# Mutating a minibinder against the endoribonuclease YbeY

A leucine at the end of a strand, just before a short glycine-lysine loop, is the landmark of this site on YbeY from Acidiferrobacter. The surface runs from there across neighbouring strands, mixing aromatic and charged side chains, to a helix. All structures and outcomes described here are model predictions, and none comes from an experiment.

Target sequence: MHIDLAVACDDCAVPSRPALVRWCKAALTEAEGSVRVGLRVVAEPEAAELNGRFRGRPGPTNVLSFPYDDVSLGKTRFLGDIVICAPLVKAEAARAGCPENAHWAHLVIHGILHLQGFDHETDQDARVMEARETRILTGLGFTDPYR

Starting binder, 92 residues: MSEEEEEKEEDIEEFENALNQDFGANEKSIQALVVLLFRLAILFFPDFEKYRIEVNMTVKEKFKEMSEEEKKEFIELLVELAKILLKKLKEQ

The two are predicted to dock like this:
Amino acid sequence: MHIDLAVACDDCAVPSRPALVRWCKAALTEAEGSVRVGLRVVAEPEAAELNGRFRGRPGPTNVLSFPYDDVSLGKTRFLGDIVICAPLVKAEAARAGCPENAHWAHLVIHGILHLQGFDHETDQDARVMEARETRILTGLGFTDPYR
Amino acid sequence: MSEEEEEKEEDIEEFENALNQDFGANEKSIQALVVLLFRLAILFFPDFEKYRIEVNMTVKEKFKEMSEEEKKEFIELLVELAKILLKKLKEQ
């Protein structure tokens, strides 16, 4: 598992690369092969630009996922890119009274599941995805993010 | 050998392996080559990183408008550009 990490946010607290790799790896549905993902950490202006341009929605959002359609180069499978708005992660964790790293882990895992084709458009799909997120997070030692 | 030299040699081998695969004139090949080219380009021009998502999404949209002949020509150009960048990386 490899992460192309780009931090484009000044004075942002970002989890360590080993932690990010561990969380991404825990969210992979297939255990074998070389897998690569892009992770870009941004502030609100860039998050808002991407959300507006590619989702048609105003303002920043906490995580955006941009999947590739079955892209492989040699033995390496490329899932796509995840964009996380670090200031929103911090504000949301503070509002919820949860550890900032726990919120980071949840959003990273959420993004990786989306890159692999999970969604939450129906109530049933949302419940399946949330159950999977909870299983992964509790297996990593975090509390259930939906309770 | 230093950690930086080991990482560079692993990157070069990965790029060489990727370029040895057959690229057909299809959507998956174009997307794969754009991914490869950006991974190479940011090694020379780190500031290009901020455009990766926009370029990948834009190419994904535009390739649907290409004819089969245009796809073939585009793939040949992308492969040639990737070979040039890889040669330059190996010379560093």

Each step mutates the incumbent, the best binder so far, and only a predicted improvement is carried forward. Mutated residues always belong to the binder, and the partners they contact belong to the target.

## Step 1: K28H and R52K

Binder Lys28, in helix 2, forms a salt bridge with target Asp70, and Arg52, in helix 3, forms one with Asp81. For this variant, predicted binding persists essentially unchanged. His28 lies against Asp69 and Asp70 and hydrogen-bonds to the Asp69 backbone, while Lys52 keeps its bridge. Both mutations look like even trades.

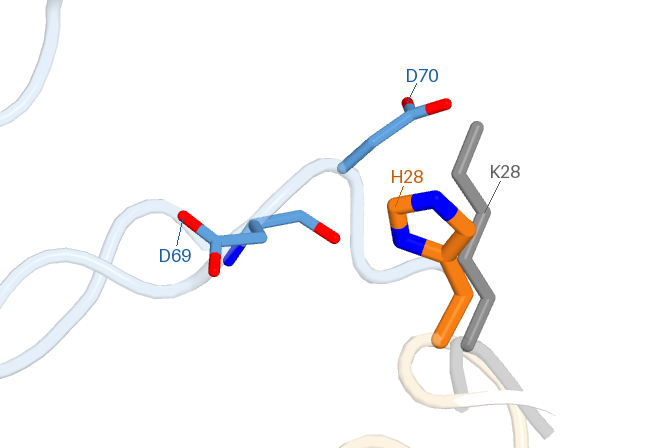
K28H beside target Asp69 and Asp70, with the old side chain gray, the new one orange and target residues blue. Here and below, any dashes link polar atoms that lie close in one sampled model; the description keeps to bonds found in a majority of the models.

## Step 2: Q21S and R52E

Binder Gln21, in a loop, hydrogen-bonds to the backbone of target Ser72 and Gly74, while Arg52 pairs with Asp81. Against the incumbent, this variant's predicted binding is judged worse. Neither new residue holds a contact, and the binder shifts. Serine is probably too short, and Glu52 brings a negative charge toward an aspartate.

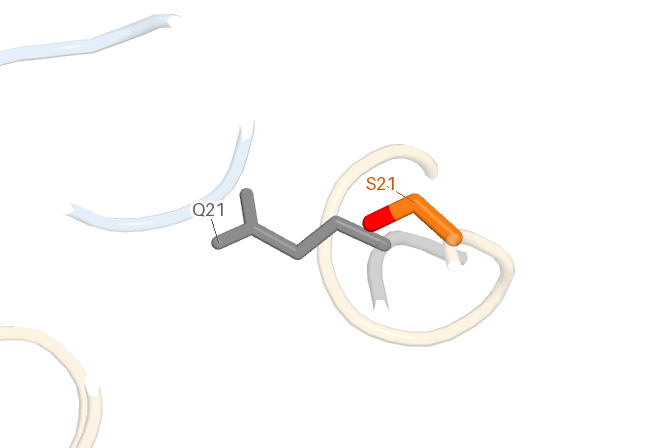
Q21S, with the old binder laid onto the new pose and no target residue near enough to draw.

## Step 3: Q21Y and E49Y

Binder Gln21 bonds to the target backbone, and Glu49, in helix 3, rests on Ala6. With two tyrosines, the binder is expected to hold the target less firmly. Tyr21 lies on Leu73. Tyr49 spreads over Asp4, Ala6, Gly38 and Arg40 and hydrogen-bonds to Asp81 and the Leu39 backbone. These plentiful contacts do not explain the decline, though losing Gln21's bonds may contribute.

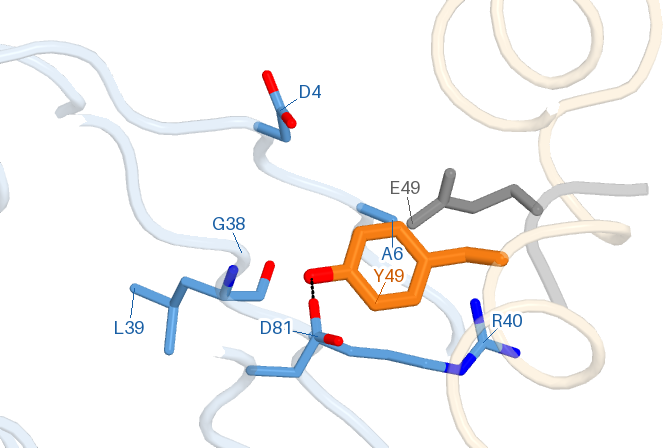
E49Y among target Asp4, Ala6, Gly38, Leu39, Arg40 and Asp81.

## Step 4: Q31M and E54K

Binder Gln31, in helix 2, contacts target Tyr68 and Val71 and bonds to the Asp69 backbone. Glu54, in helix 3, pairs with Arg53. For predicted binding, the mutations are beneficial, and this becomes the incumbent.

Met31 gives up the hydrogen bond but keeps both hydrophobic neighbours. Lys54 bridges to target Glu49 and lies across Leu50 and Phe54, so its long carbon chain plausibly covers nonpolar surface while its tip finds an acid. Binder Asp11 and Glu14 also gain polar contacts. Neither mutation can be credited alone.

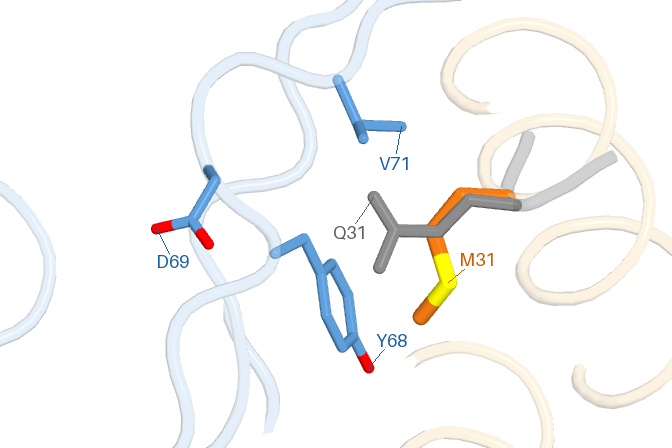
Q31M beside target Tyr68, Asp69 and Val71.

## Step 5: E7A, A18F and T58Y

In binder helix 1, Glu7 grazes target His2 and Ala18 sits on Leu73. Thr58, in helix 3, hydrogen-bonds to Arg53. The new sequence is predicted to bind about as tightly, so the incumbent stays. Ala7 has no partner, Phe18 still meets Leu73, and Tyr58 only brushes Arg53. The larger rings apparently find little extra to grip.

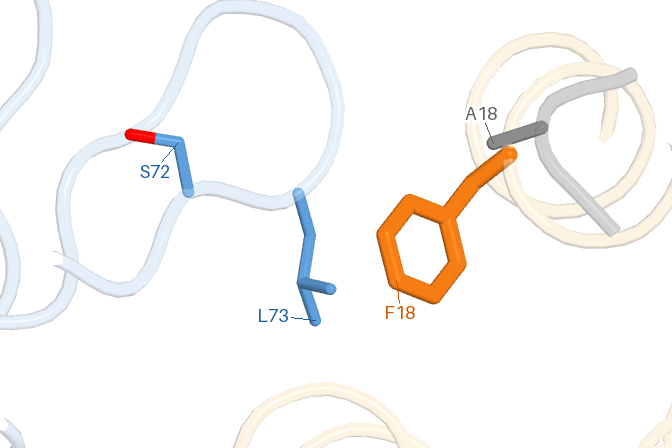
A18F near target Ser72 and Leu73, with the old binder laid onto the new pose.

## Step 6: F15L, F23E and K50Y

Binder Phe15, in helix 1, covers target Leu73, Thr76 and Phe78, and the loop residue Phe23 also meets Leu73. Lys50, in helix 3, skims Arg40 and Glu46. Predicted binding deteriorates. Leu15 and Glu23 both lose touch, while Tyr50 lies on Glu46 and bonds to target Glu49. Removing two rings from around Leu73 probably costs more than the tyrosine returns.

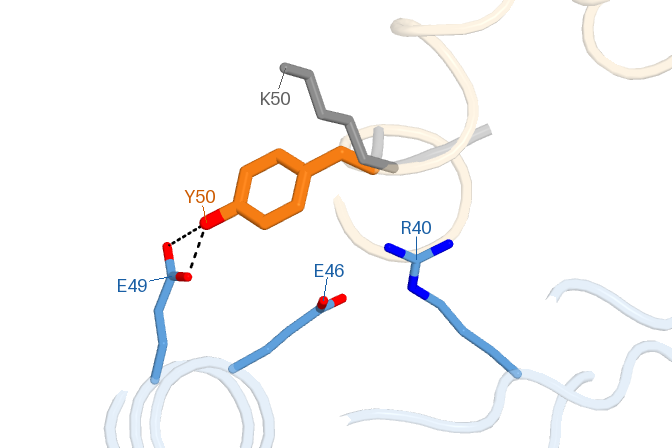
K50Y near target Arg40, Glu46 and Glu49.

## Step 7: E4K, D11N and M31Y

In binder helix 1, Glu4 has no steady partner and Asp11 pairs with target Arg36. Met31 touches Tyr68 and Val71. Compared with the incumbent, this variant is modelled as the poorer binder. Lys4 remains free, neutral Asn11 loses the salt bridge, and Tyr31 keeps only Tyr68. Binder Glu14 also loses its bonds to the target backbone, so several small losses may add up.

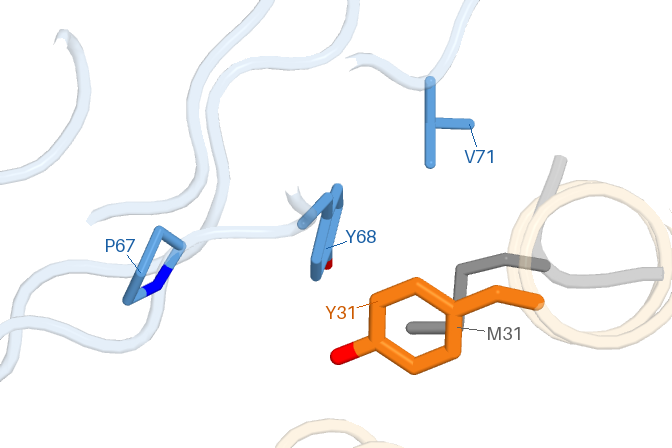
M31Y beside target Pro67, Tyr68 and Val71.

## Step 8: E14Q and M31D

Binder Glu14, in helix 1, hydrogen-bonds to target Thr76 and the backbone of Lys75 and Thr76, while Met31 rests on Tyr68 and Val71. The mutant is expected to hold the target about as firmly and is not kept. Gln14 merely touches Gly74. Asp31 contacts Tyr68 and bonds to the Asp69 backbone, which may compensate. Position 31 apparently need not be hydrophobic.

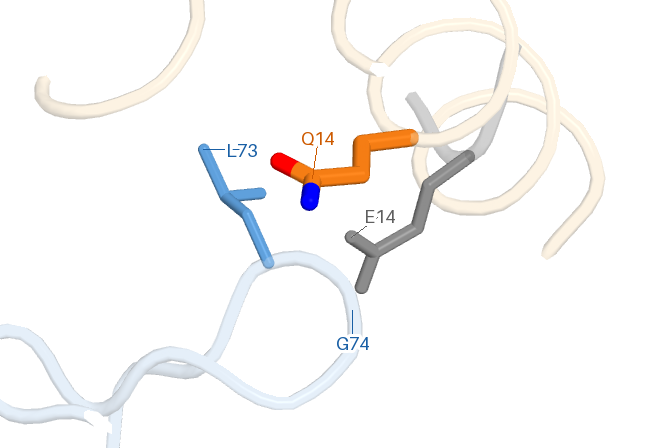
E14Q near target Leu73 and Gly74, with the old binder laid onto the new pose.

## Step 9: K28H, L36K and N56S

Binder Lys28 pairs with target Asp70, Leu36 in helix 2 touches Leu73, and Asn56 in helix 3 hydrogen-bonds to Tyr68. Together, the mutations are detrimental to predicted binding. His28 bonds to the Asp69 backbone, Lys36 lies on Leu73 and Phe78, and Ser56 loses Tyr68. Since K28H was tolerated in step 1, the likelier causes are a charge on a hydrophobic patch and the missing hydrogen bond.

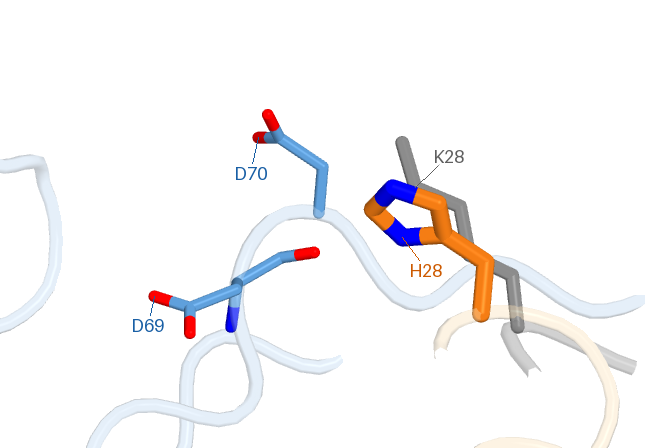
K28H beside target Asp69 and Asp70.

## Step 10: E7Q and E49I

Binder Glu7 grazes target His2, and binder Glu49 rests on Ala6. This sequence is computed to bind more loosely. Gln7 has no partner, while Ile49 touches Asp4 and Ala6. Farther away, binder Asp11 and Glu14 lose polar contacts. Position 7 tolerated alanine, which casts suspicion on position 49, although the local contacts offer no clear reason.

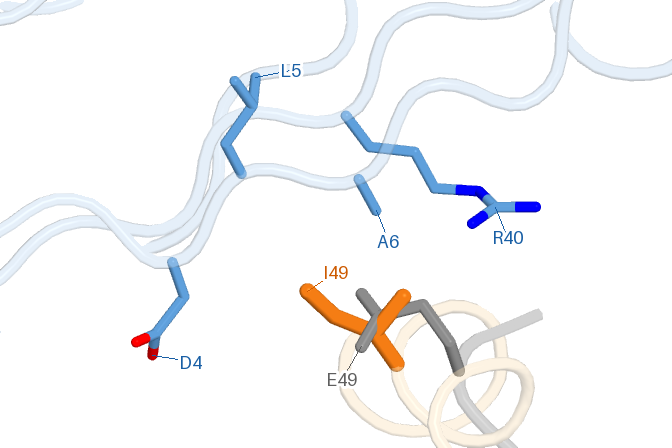
E49I near target Asp4, Leu5, Ala6 and Arg40.

## Step 11: E7D, K50L and K54E

Binder Glu7 and Lys50 make only glancing contacts, whereas Lys54 engages target Glu49, Leu50 and Phe54. For this variant, binding probably deteriorates. Asp7 is free, Leu50 of the binder stays peripheral, and Glu54 returns to Arg53, which loses its bonds to binder Thr58 and Glu61. Read with step 4, this suggests that covering the helix's nonpolar face matters more than pairing position 54 with its arginine.

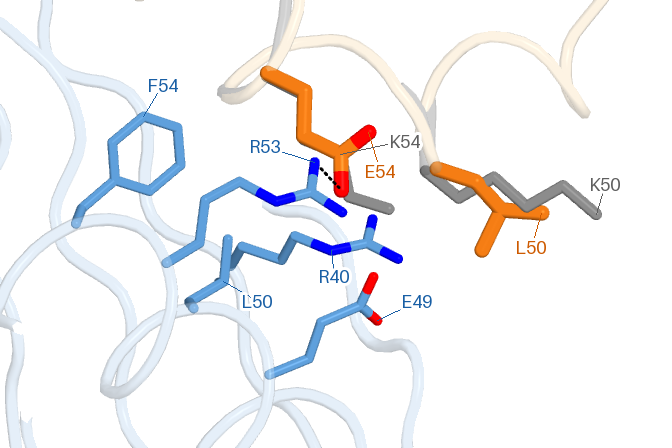
K54E and K50L near target Arg40, Glu49, Leu50, Arg53 and Phe54.

## Step 12: E4Y, E49W and I53Y

Binder Glu4 is free, Glu49 touches target Ala6, and Ile53, in helix 3, sits against Arg40, Phe66 and Asp81. Against the incumbent, predicted binding is judged far worse. Tyr4 touches nothing, Trp49 meets Arg40 and Val83, and Tyr53 reaches Leu50, Phe54 and Phe66. Binder Met31 loses both partners. Two big rings a helical turn apart probably disturb how the binder seats.

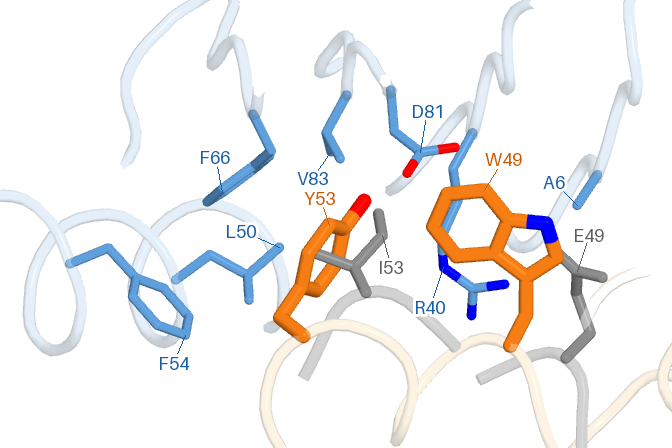
I53Y and E49W among target Ala6, Arg40, Leu50, Phe54, Phe66, Asp81 and Val83.

## Step 13: K28Q, R52K and K54Y

Binder Lys28, Arg52 and Lys54 form salt bridges with target Asp70, Asp81 and Glu49 respectively, and Lys54 also covers Leu50 and Phe54. With these mutations, the binder is predicted to hold the target more firmly, and it becomes the incumbent.

Gln28 only skims Asp69, Asp70 and Val71, while Lys52 preserves its bridge. Tyr54 hydrogen-bonds to target Glu49 and lies on Leu50, Arg53 and Phe54. A broad ring with a polar tip suits this mixed surface and is the likeliest source of the gain, though it is not tested alone.

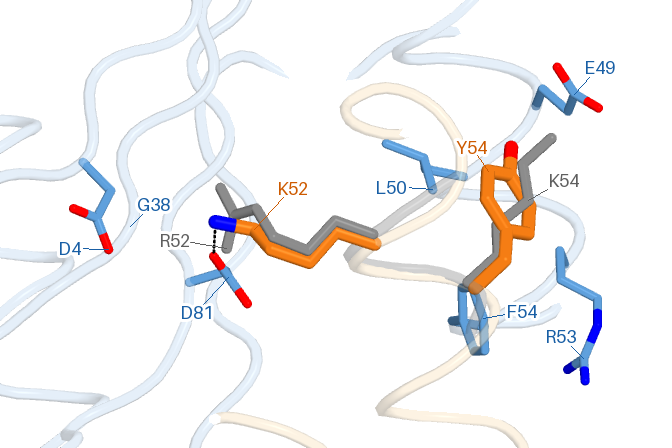
K54Y and R52K near target Glu49, Leu50, Arg53, Phe54 and Asp81.

## Step 14: E49S and E61Q

Binder Glu49 rests on target Ala6, and Glu61, in helix 3, grazes Phe54. The pair is detrimental to modelled binding. Ser49 hydrogen-bonds to Arg40, and Gln61 has no partner. Small and large replacements at position 49 have now both accompanied declines. Its negative charge may complement nearby Arg40, although no salt bridge appears.

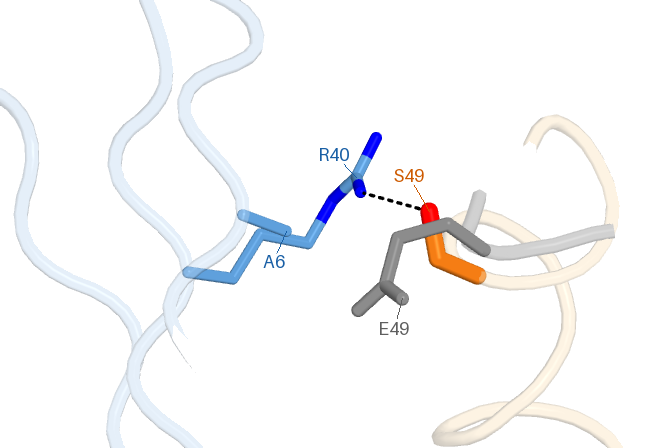
E49S beside target Ala6 and Arg40.

## Step 15: E14Y and R39P

Binder Glu14 grips the target from Gly74 to Thr76. Arg39, in helix 2, bridges to Asp4 and lies against Arg36 despite their like charges. This sequence is predicted to bind far more loosely. Tyr14 just brushes Leu73 and Phe78, and Pro39 contacts nothing. Proline lacks a backbone NH and may distort the helix, besides removing the salt bridge.

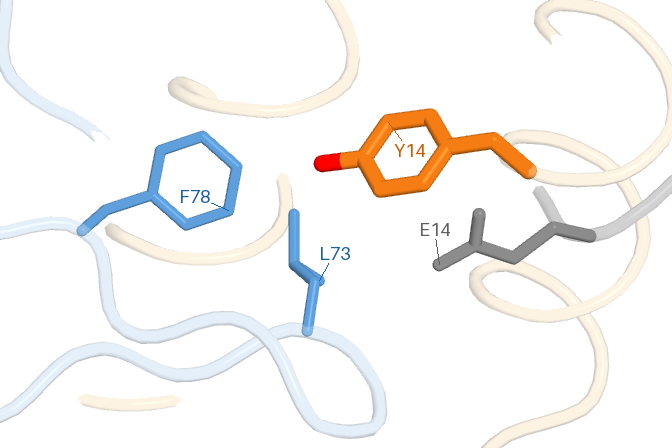
E14Y near target Leu73 and Phe78, with the old binder laid onto the new pose.

## Step 16: E14Q, A32I and I84K

Binder Glu14 bonds to target Lys75 and Thr76, Ala32 in helix 2 skims Val71 to Leu73, and Ile84 in helix 4 has no target partner. Binding probably persists about unchanged, so the incumbent stays. Gln14 touches Leu73, Ile32 reaches Val71, and Lys84 remains free. Added hydrophobic contact may offset the lost hydrogen bonds.

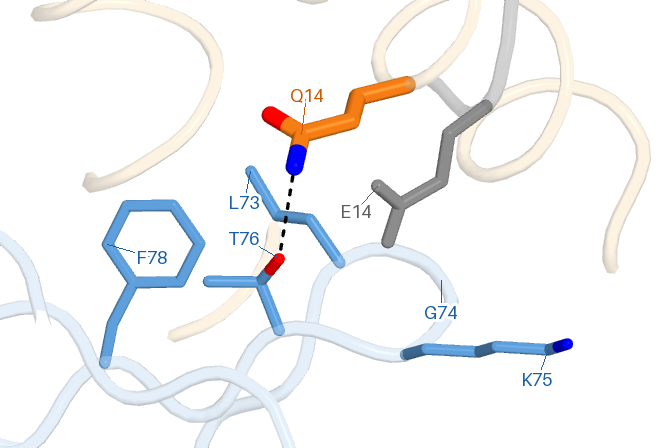
E14Q near target Leu73, Gly74, Lys75, Thr76 and Phe78.

## Step 17: E14Q and Q28R

Binder Glu14 holds target Lys75 and Thr76, while Gln28 hovers by Asp69 to Val71. The variant's predicted binding is judged worse than the incumbent's. Gln14 keeps one bond to Thr76, and Arg28 gains a salt bridge and a backbone bond with Asp70. Helix 1 loses other contacts, but it did so in step 16 too, leaving the cause unclear. Restoring an Asp70 bridge evidently guarantees nothing.

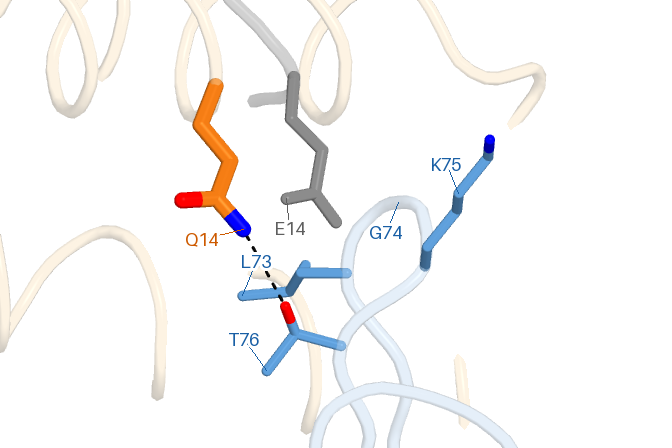
E14Q near target Leu73, Gly74, Lys75 and Thr76.

## Step 18: F15M, T58R and E61K

Binder Phe15 covers target Leu73, Thr76 and Phe78, while Thr58 and Glu61 graze Arg53 and Phe54 respectively. The mutant is expected to hold the target less firmly. Met15 and Lys61 make no steady contact, and Arg58 sits near Arg53. Both charge repulsion and the missing ring are plausible causes.

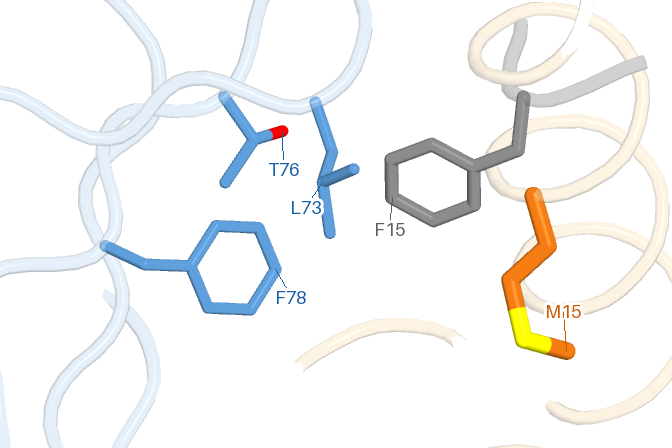
F15M near target Leu73, Thr76 and Phe78.

## The resulting design

The best design comes from step 13 and differs from the start by K28Q, Q31M, R52K and E54Y. Its predicted binding is far better than the start's, and its interface is modelled with confidence.

Final binder: MSEEEEEKEEDIEEFENALNQDFGANEQSIMALVVLLFRLAILFFPDFEKYKIYVNMTVKEKFKEMSEEEKKEFIELLVELAKILLKKLKEQ

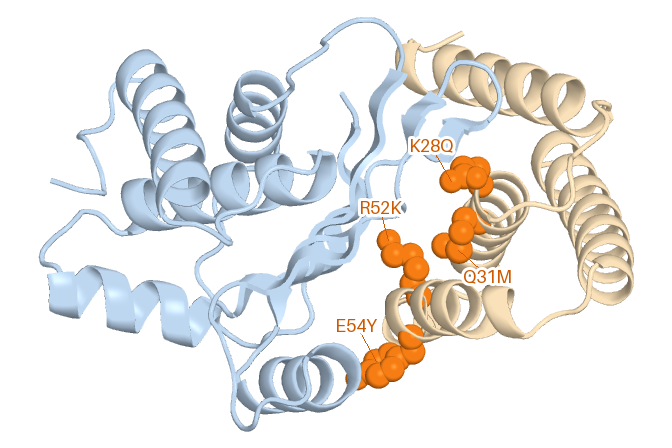
The final complex, with the target pale blue, the binder pale orange and side chains that differ from the start as orange spheres.

## What this target wants

The predictions favor hydrophobic cover on two patches. Binder Phe15, Ala18, Phe23 and Leu36 surround target Leu73, while Val35, Ile53 and Met57 cover Tyr68, Phe78, Phe66 and Phe54. Binder position 54 does best with a side chain that lies across target Leu50 and Phe54 and offers a polar tip to Glu49, as lysine and tyrosine do.

Around these patches, the favored design places lysine or arginine at 52 opposite target Asp81, Arg39 by Asp4, Lys60 by Asp69 and Asn56 by Tyr68. Binder Asp11 and Glu14 add polar contacts that can sometimes be traded away, and positions 28 and 31 accept some variety.

Since mutations always came in groups, the warnings are inferences. The predictions favor keeping binder Phe15 and Glu49, and avoiding acids at 52 and 54, lysine at 36, proline at 39 and paired bulky rings at 49 and 53.